The binder covered a surface formed by two helices and a short strand of its target, a RelE/ParE family toxin from a type II toxin-antitoxin system. It was a 77-residue minibinder that faced this surface with four strands and their adjoining loops.

Target sequence: MAPRRRRVVWAKSARQALDDVIGRIAEDSRDAARRVLSQALESASTLTSFAERGRGVPELGDPAIRELFVYSYRLLYEIRNGTVAVIGFVHGARDFDDWWQRSSLKTLLPPLTK

Starting binder sequence: SDGRIRFKIDLPIIDKDGKEYTAGIFVFVKDGKIDFTFAALLRDGRLKKVDEEMANDPSLQQAVEEAKEIAKEKKKQ

Modelled complex:
């Protein structure tokens, strides 16, 4: 059976969240910001071949929504047919709750690949 | 954080191979001067880091300089 490969795309809100995190880290350390940015992009790129490598999000019961850790940050993504959509980038459980309470972002972001 | 202002500027580029990206460029200004910059590339929803080859690509270098000028204009006062 041929390996399943998926396109990894970033929702606009997830890109904005990453930008905000990186900007805040850079206020304290340029090197740390570069490392977090690089690691986030590298980790997301692995999902093209290894979409199931992340764990299920403990706050959710949906197996298609998973997370990878990038240092202490959570890279949230959704497994779809043919794509992986990075849908969030948050720090800790409190930031996840804030992200989730804005759940309209998931419903206001039509399919990221379409 | 004290006196540091962050700008995020998106500029189109075309690399040496003719591929089009949006360069997302952070520009940090402290004490009225450019403190540092870095970037990531966006194409068709894909976000990728700037590797060494792209860091030396003239189109990205030009976009980074343009982003710095835009940030200086926004940082009036």
């Amino acid at each position: 059976m041929a390996p399943r490969r998926r396109r990894v795309v970033w929702a606009k809100s997830a890109r904005q969240a990453l930008d905000d995190v990186i900007g805040r880290i850079a206020e304290d350390s340029r090197d740390a910001a570069r490392r977090v940015l690089s690691q986030a992009l590298e980790s997301a790129s692995t999902l093209t071949s290894f979409a199931e490598r992340g764990r299920g999000v403990p706050e959710l019961g949906d197996p298609a929504i998973r997370e990878l850790f990038v240092y202490s940050y959570r890279l949230l993504y959704e497994i779809r047919n043919g794509t992986v959509a990075v849908i969030g980038f948050v720090h800790g459980a409190r930031d996840f709750d804030d992200w989730w309470q804005r759940s309209s972002l998931k419903t206001l972001l039509p399919p990221l690949t379409k | 954080s004290d006196g540091r202002i962050r700008f995020k500027i998106d500029l189109p580029i075309i690399d040496k191979d003719g591929k089009e990206y949006t360069a997302g460029i952070f520009v940090f200004v402290k004490d009225g001067k450019i403190d540092f910059t870095f970037a990531a590339l966006l194409r068709d929803g894909r976000l990728k880091k700037v590797d060494e080859e792209m860091a030396n690509d003239p189109s990205l270098q030009q976009a980074v300089e343009e982003a710095k000028e835009i940030a200086k204009e926004k940082k009036k006062q």

The target's helices presented nonpolar I22, A26, A33, L37 and L41 among charged residues such as R15, D19, R30, R34 and E42, and its strand contributed R7 through W10. All structures and binding effects described here were computed with a model, and none was measured.

## Design 1: D35Y

D35, on the binder's third strand, only grazed target R30. Replacing it with tyrosine was predicted to weaken binding relative to the start. The model could not place the variant with confidence, but losing a negative charge near an arginine may have mattered.

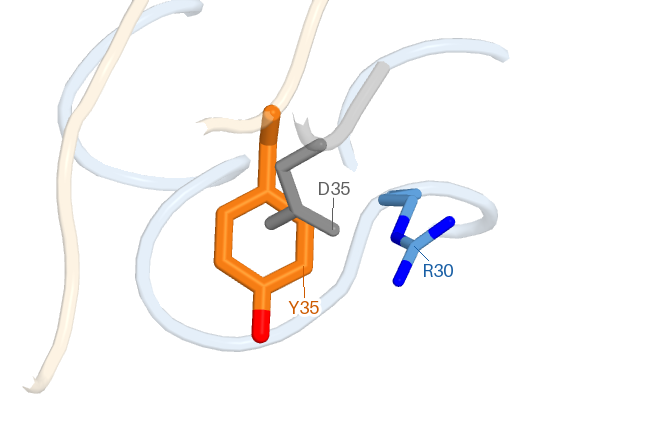
D35Y overlaid on the earlier design's pose, with the old side chain gray, the new one orange and target R30 blue. Here and below, any dashes link polar atoms that lie close in one sampled model; the text goes by what most predictions agree on, which may be fewer bonds.

## Design 2: D35Q

The same aspartate beside target R30 became glutamine. Predicted binding was reduced, and no reliable structure of the complex emerged. Since an aromatic ring and a polar amide both fell short, the missing charge was a plausible common cause.

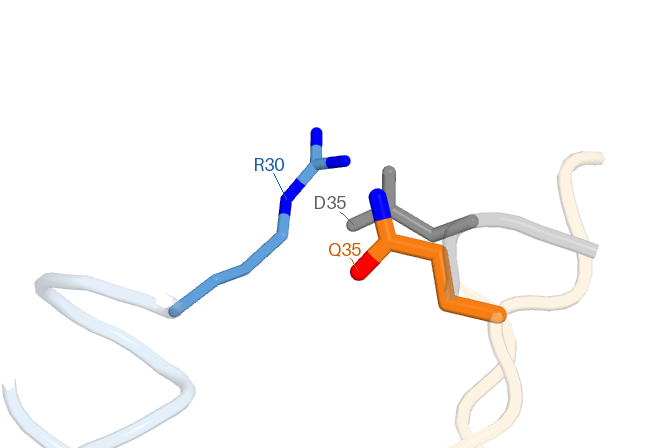
D35Q overlaid on the earlier design's pose, near target R30.

## Design 3: L47I

Binder L47, on the fourth strand, rested against target W10, R15 and L41. With isoleucine there, the design was predicted to bind worse, and its placement was uncertain. Isoleucine is as large as leucine but branches closer to the backbone, so this site may have been sensitive to shape.

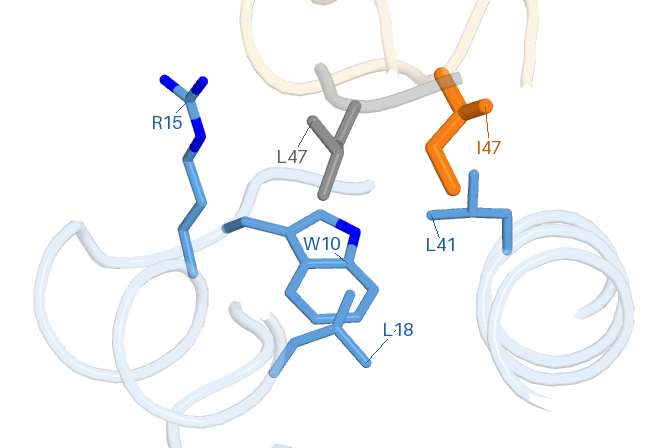
L47I overlaid on the earlier design's pose, with target W10, R15, L18 and L41.

## Design 4: K8V+L42T+R46K

Three binder strands were mutated at once. K8 had formed a salt bridge with target D19 while lying near R15, L42 had leaned on that R15, and R46 had lain against target R7.

The combination was predicted to diminish binding, and its contacts could not be established. Losing the salt bridge or shortening the leucine could have been responsible, but their effects could not be separated.

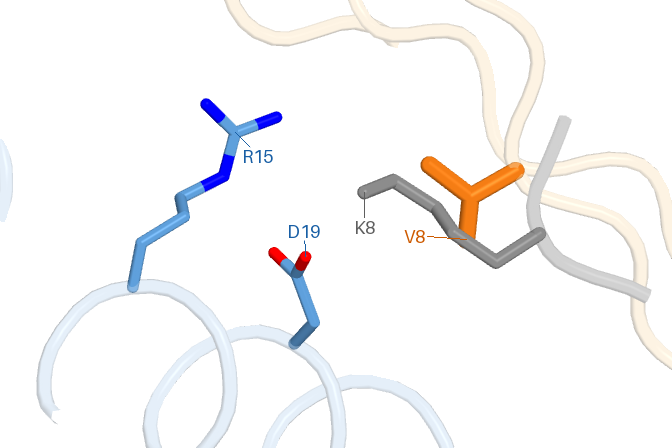
The K8V mutation, with target R15 and D19.

## Design 5: G45I

G45, in the loop before the binder's fourth strand, shared a backbone hydrogen bond with target W10. Isoleucine made the design less likely to bind, by the model, which found no dependable arrangement. A side chain branched so near the backbone may have strained the loop.

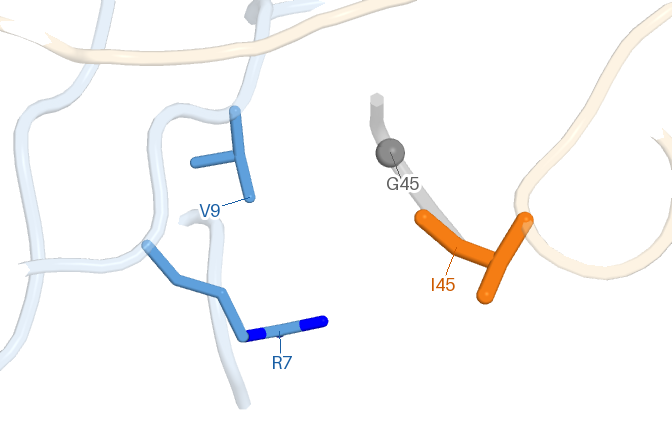
G45I overlaid on the earlier design's pose, with target R7 and V9.

## Design 6: F26Y

This mutation added a hydroxyl to binder F26, a second-strand residue touching target D19 and I22. Predicted binding was essentially unchanged. The tyrosine kept both contacts and hydrogen-bonded to D19, a gain perhaps offset by the cost of stripping water from polar groups. The start remained the best design so far.

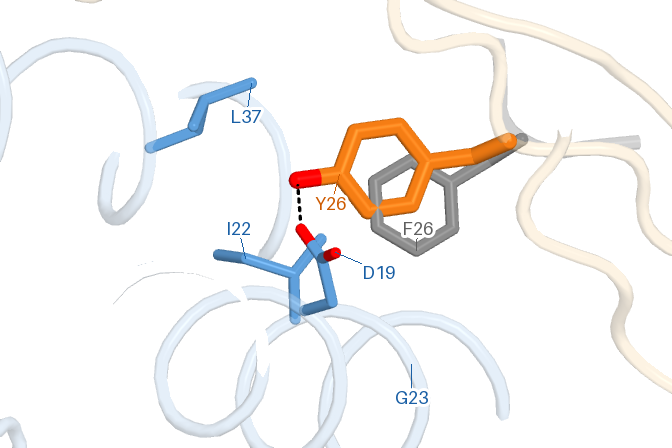
F26Y, with target D19, I22, G23 and L37.

## Design 7: F36D

On the binder's third strand, F36 lay against target A26 and R30. An aspartate in its place was predicted to strengthen binding.

D36 stayed against R30 and formed salt bridges with both R30 and R34, suggesting that these target arginines favored an opposite charge over a ring. Elsewhere, target R15 lost its salt bridge with binder D10 and its closeness to the like-charged binder K8. F36D was carried forward.

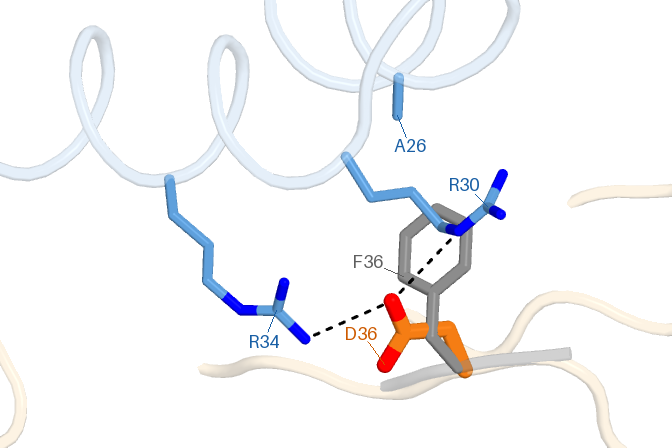
F36D, with target A26, R30 and R34.

## Design 8: L47A

In the F36D design, binder L47 contacted target W10 and L41. Trimming it to alanine was predicted to weaken binding greatly, and the model settled on no clear complex. Together with L47I, this suggested that the nonpolar patch needed both the bulk and the shape of leucine.

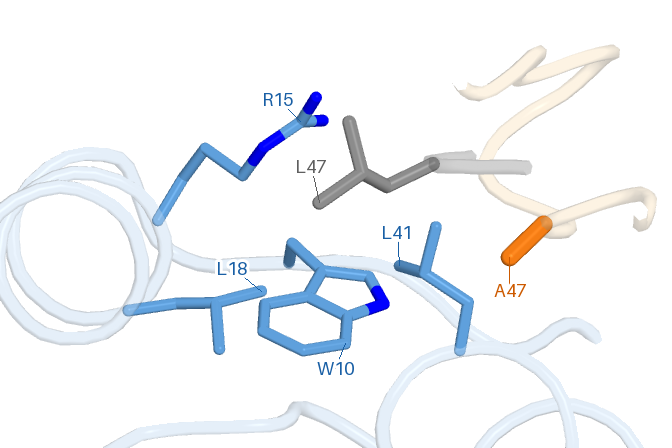
L47A, with target W10, R15, L18 and L41.

## Design 9: L42Q

Glutamine replaced binder L42, which reached from the third strand to target R15. Predicted binding was reduced, with no trustworthy geometry to inspect. Arginine has a hydrocarbon stem below its charged tip, and leucine may have covered that stem better than a polar amide could.

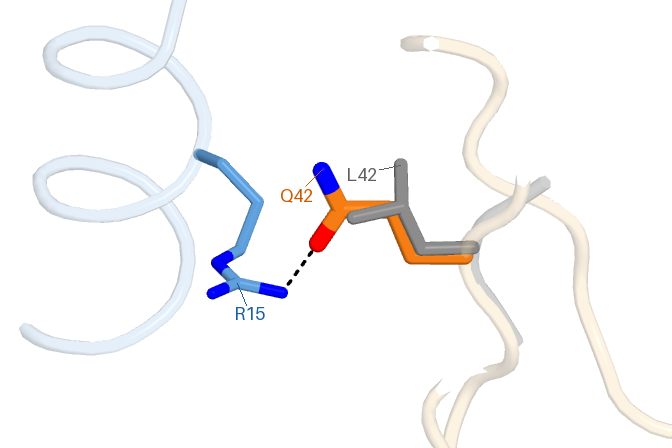
L42Q, beside target R15.

## Design 10: R46E

Binder R46, on the fourth strand, pressed against target R7, bringing two positive charges together. Reversing its charge with glutamate was predicted to boost binding. E46 kept the contact and made a salt bridge with R7, probably turning repulsion into attraction. Binder F28 also gained contact with target R30, and F36D+R46E became the best design so far.

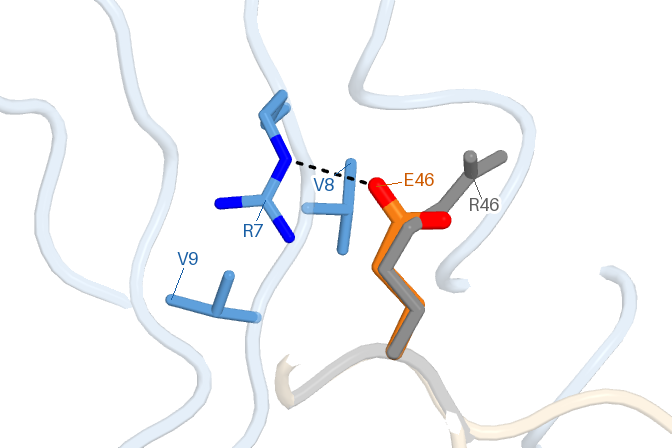
R46E, with target R7, V8 and V9.

## Design 11: F38Q

From the binder's third strand, F38 spanned target I22, A33, R34 and L37. The glutamine variant was predicted to bind far worse. Q38 still met R34 and L37 but no longer reached I22 or A33, while binder D35 came to rest on target R30. Placing a polar amide in this largely nonpolar space between the helices was probably costly.

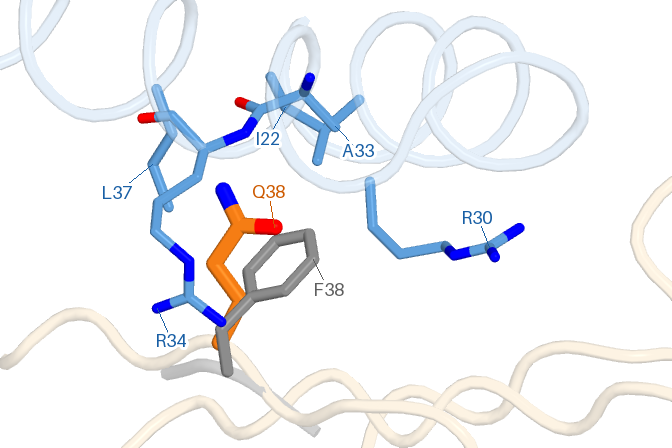
F38Q, with target I22, R30, A33, R34 and L37.

## Design 12: F38S

The same binder ring, which touched both target helices, was changed to serine. This was predicted to diminish binding sharply, and the binder's position was left in doubt. As with glutamine, a polar group seemed a poor substitute for the ring in this background.

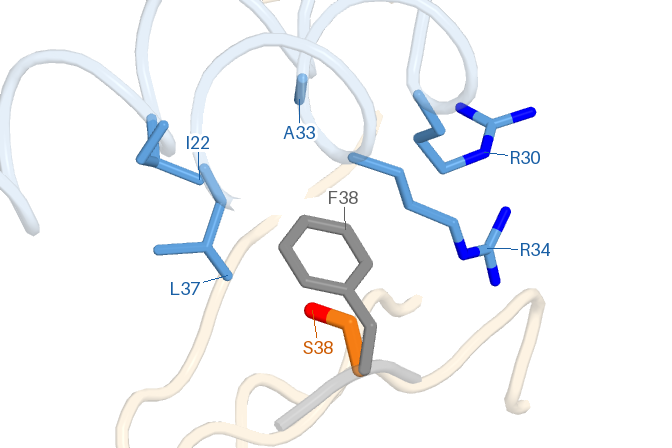
F38S overlaid on the earlier design's pose, with target I22, R30, A33, R34 and L37.

## Design 13: E46K

Binder E46, the salt-bridge partner of target R7, became lysine. The design was far less likely to bind, by the model. K46 merely brushed target R7 and V8. Glutamate had now outperformed both arginine and lysine, which pointed to charge as the deciding property here.

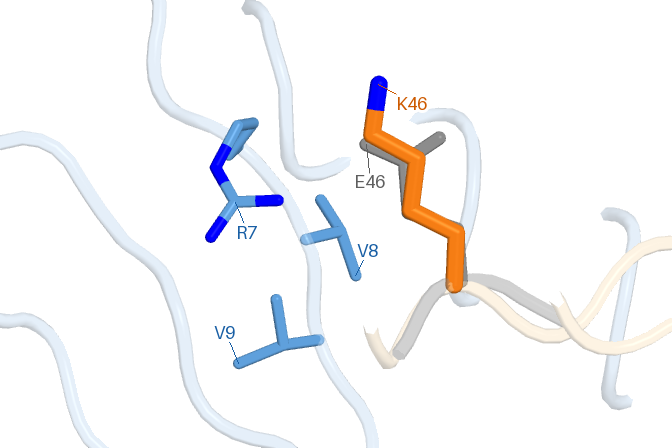
E46K, with target R7, V8 and V9.

## Design 14: D35Y+D36Q+F38V

These mutations all fell on the binder's third strand. In the best design so far, D35 formed a salt bridge with target R30, D36 paired with R30 and R34, and F38 sat against I22, A33, R34 and L37.

Predicted binding was greatly reduced, and no convincing complex was found. Removing the acids and shrinking the ring could each have contributed.

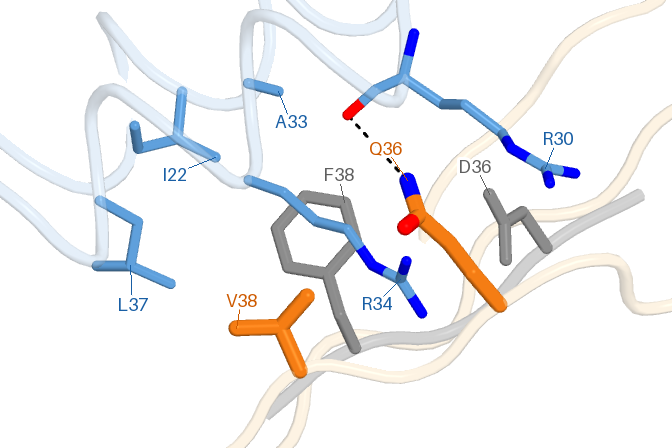
F38V and D36Q, with target I22, R30, A33, R34 and L37.

## Design 15: R4L+A23I+F38S

Binder R4, on the first strand, hydrogen-bonded to the backbone of target E27 and lay near the like-charged R30. Binder A23, on the second, had no consistent target contact, while F38 bridged the target helices.

Mutating all three was predicted to weaken binding severely, leaving the new contacts unresolved. F38S alone had caused a large drop and might have sufficed here, so little could be inferred about the other two mutations.

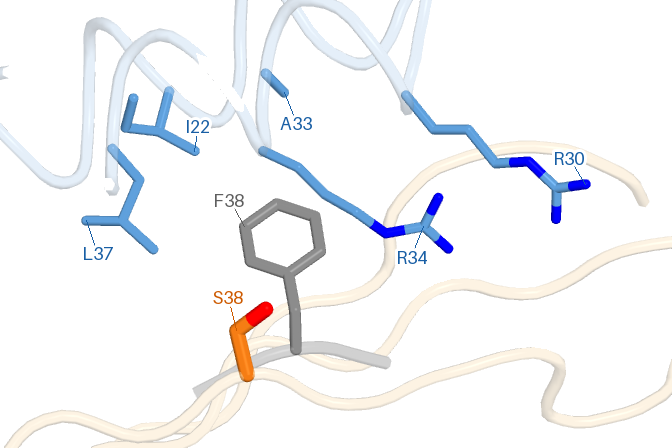
The F38S mutation, with target I22, R30, A33, R34 and L37.

## Design 16: A40Y

Binder A40, on the third strand, scarcely reached target L37 and L41. With tyrosine in its place, the design was predicted to bind far better.

Y40 lay against target R15, D19 and L37 and hydrogen-bonded to R15 and D19. Its ring probably filled unused space while delivering a hydroxyl to polar partners. Binder D10 regained its salt bridge with target R15, although binder K8 again approached that arginine and D36 lost its bridge to target R30. A40Y was carried forward with F36D+R46E.

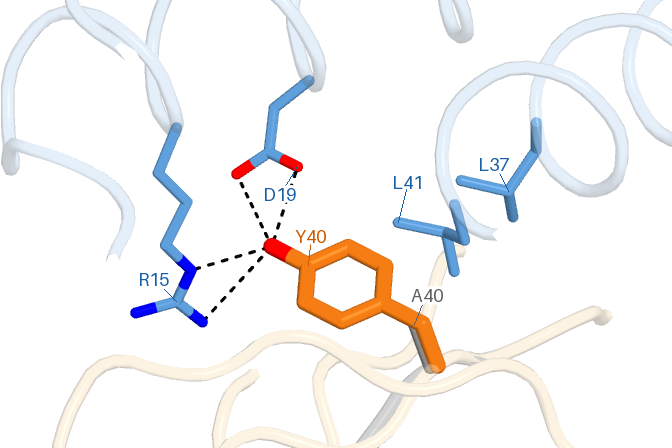
A40Y, with target R15, D19, L37 and L41.

## Design 17: R6A+F38A+G45N

Binder R6, on the first strand, touched target G23 and formed a salt bridge with E27. Binder F38 still covered target I22, A33, R34 and L37, and loop residue G45 held its backbone hydrogen bond to target W10. With all three mutated, predicted binding was improved, and the set was kept.

A6 only skimmed target G23 and A26, and A38 touched just R34. N45 preserved the bond to W10 and added contact with target V9. Binder F26 now reached target L37, which Y40 had left, and binder F28 reached target A33.

These neighboring rings may have taken over part of the work of F38, with alanine adding no polar group between the helices. Asparagine also adopts glycine-like turns more readily than isoleucine does. However, no mutation was tested alone, and the earlier F38 variants lacked Y40, so the gain could not be assigned to any one change.

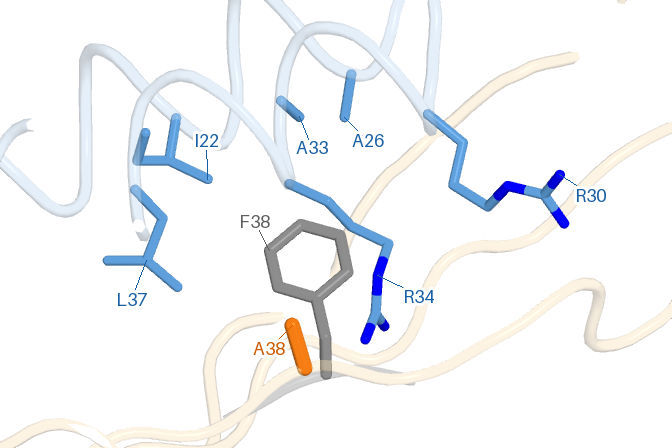
The F38A mutation, with target I22, A26, R30, A33, R34 and L37.

## What the predictions favored

The best design overall was design 17, which carried R6A+F36D+F38A+A40Y+G45N+R46E. It was predicted to bind far better than the start, and its interface was modelled with confidence.

Final binder sequence: SDGRIAFKIDLPIIDKDGKEYTAGIFVFVKDGKIDDTAAYLLRDNELKKVDEEMANDPSLQQAVEEAKEIAKEKKKQ

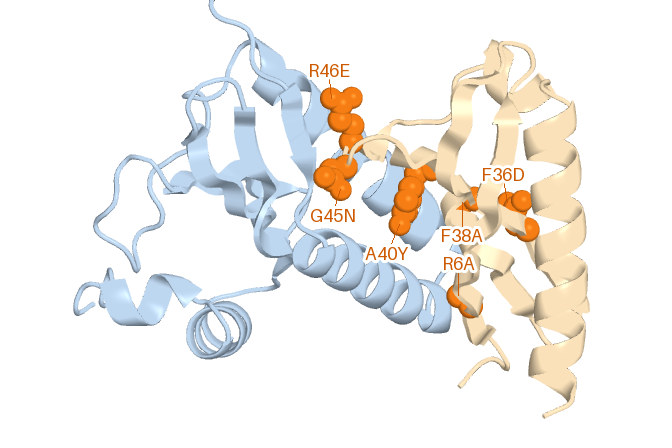
The whole final complex, with the target pale blue, the binder pale orange and side chains that differ from the start as orange spheres.

The predictions favored acidic side chains opposite the target's arginines. In the final model, binder D35 and D36 paired with target R30, D36 also with R34, E46 with R7, and D10 with R15. Binder lysines K8 and K49 complemented target D19 and E42, though neither was tested in isolation.

Over the helices, the favored surface was aromatic, with binder F26 and F28 covering nonpolar residues and Y40 hydrogen-bonding to target R15 and D19. Leucine was preferred at binder position 42, against target R15, and at 47, against W10 and L41. Glycine or asparagine at binder position 45 maintained the backbone bond to the target's strand.

The binder changes to avoid, by the model, were a positive charge at 46, loss of the acid at 35, isoleucine at 45 or 47, alanine at 47, and polar side chains at 38 or 42. Removing the ring at 38 was tolerated only as alanine, in a design that carried Y40 and other mutations and in which nearby rings covered part of the vacated surface.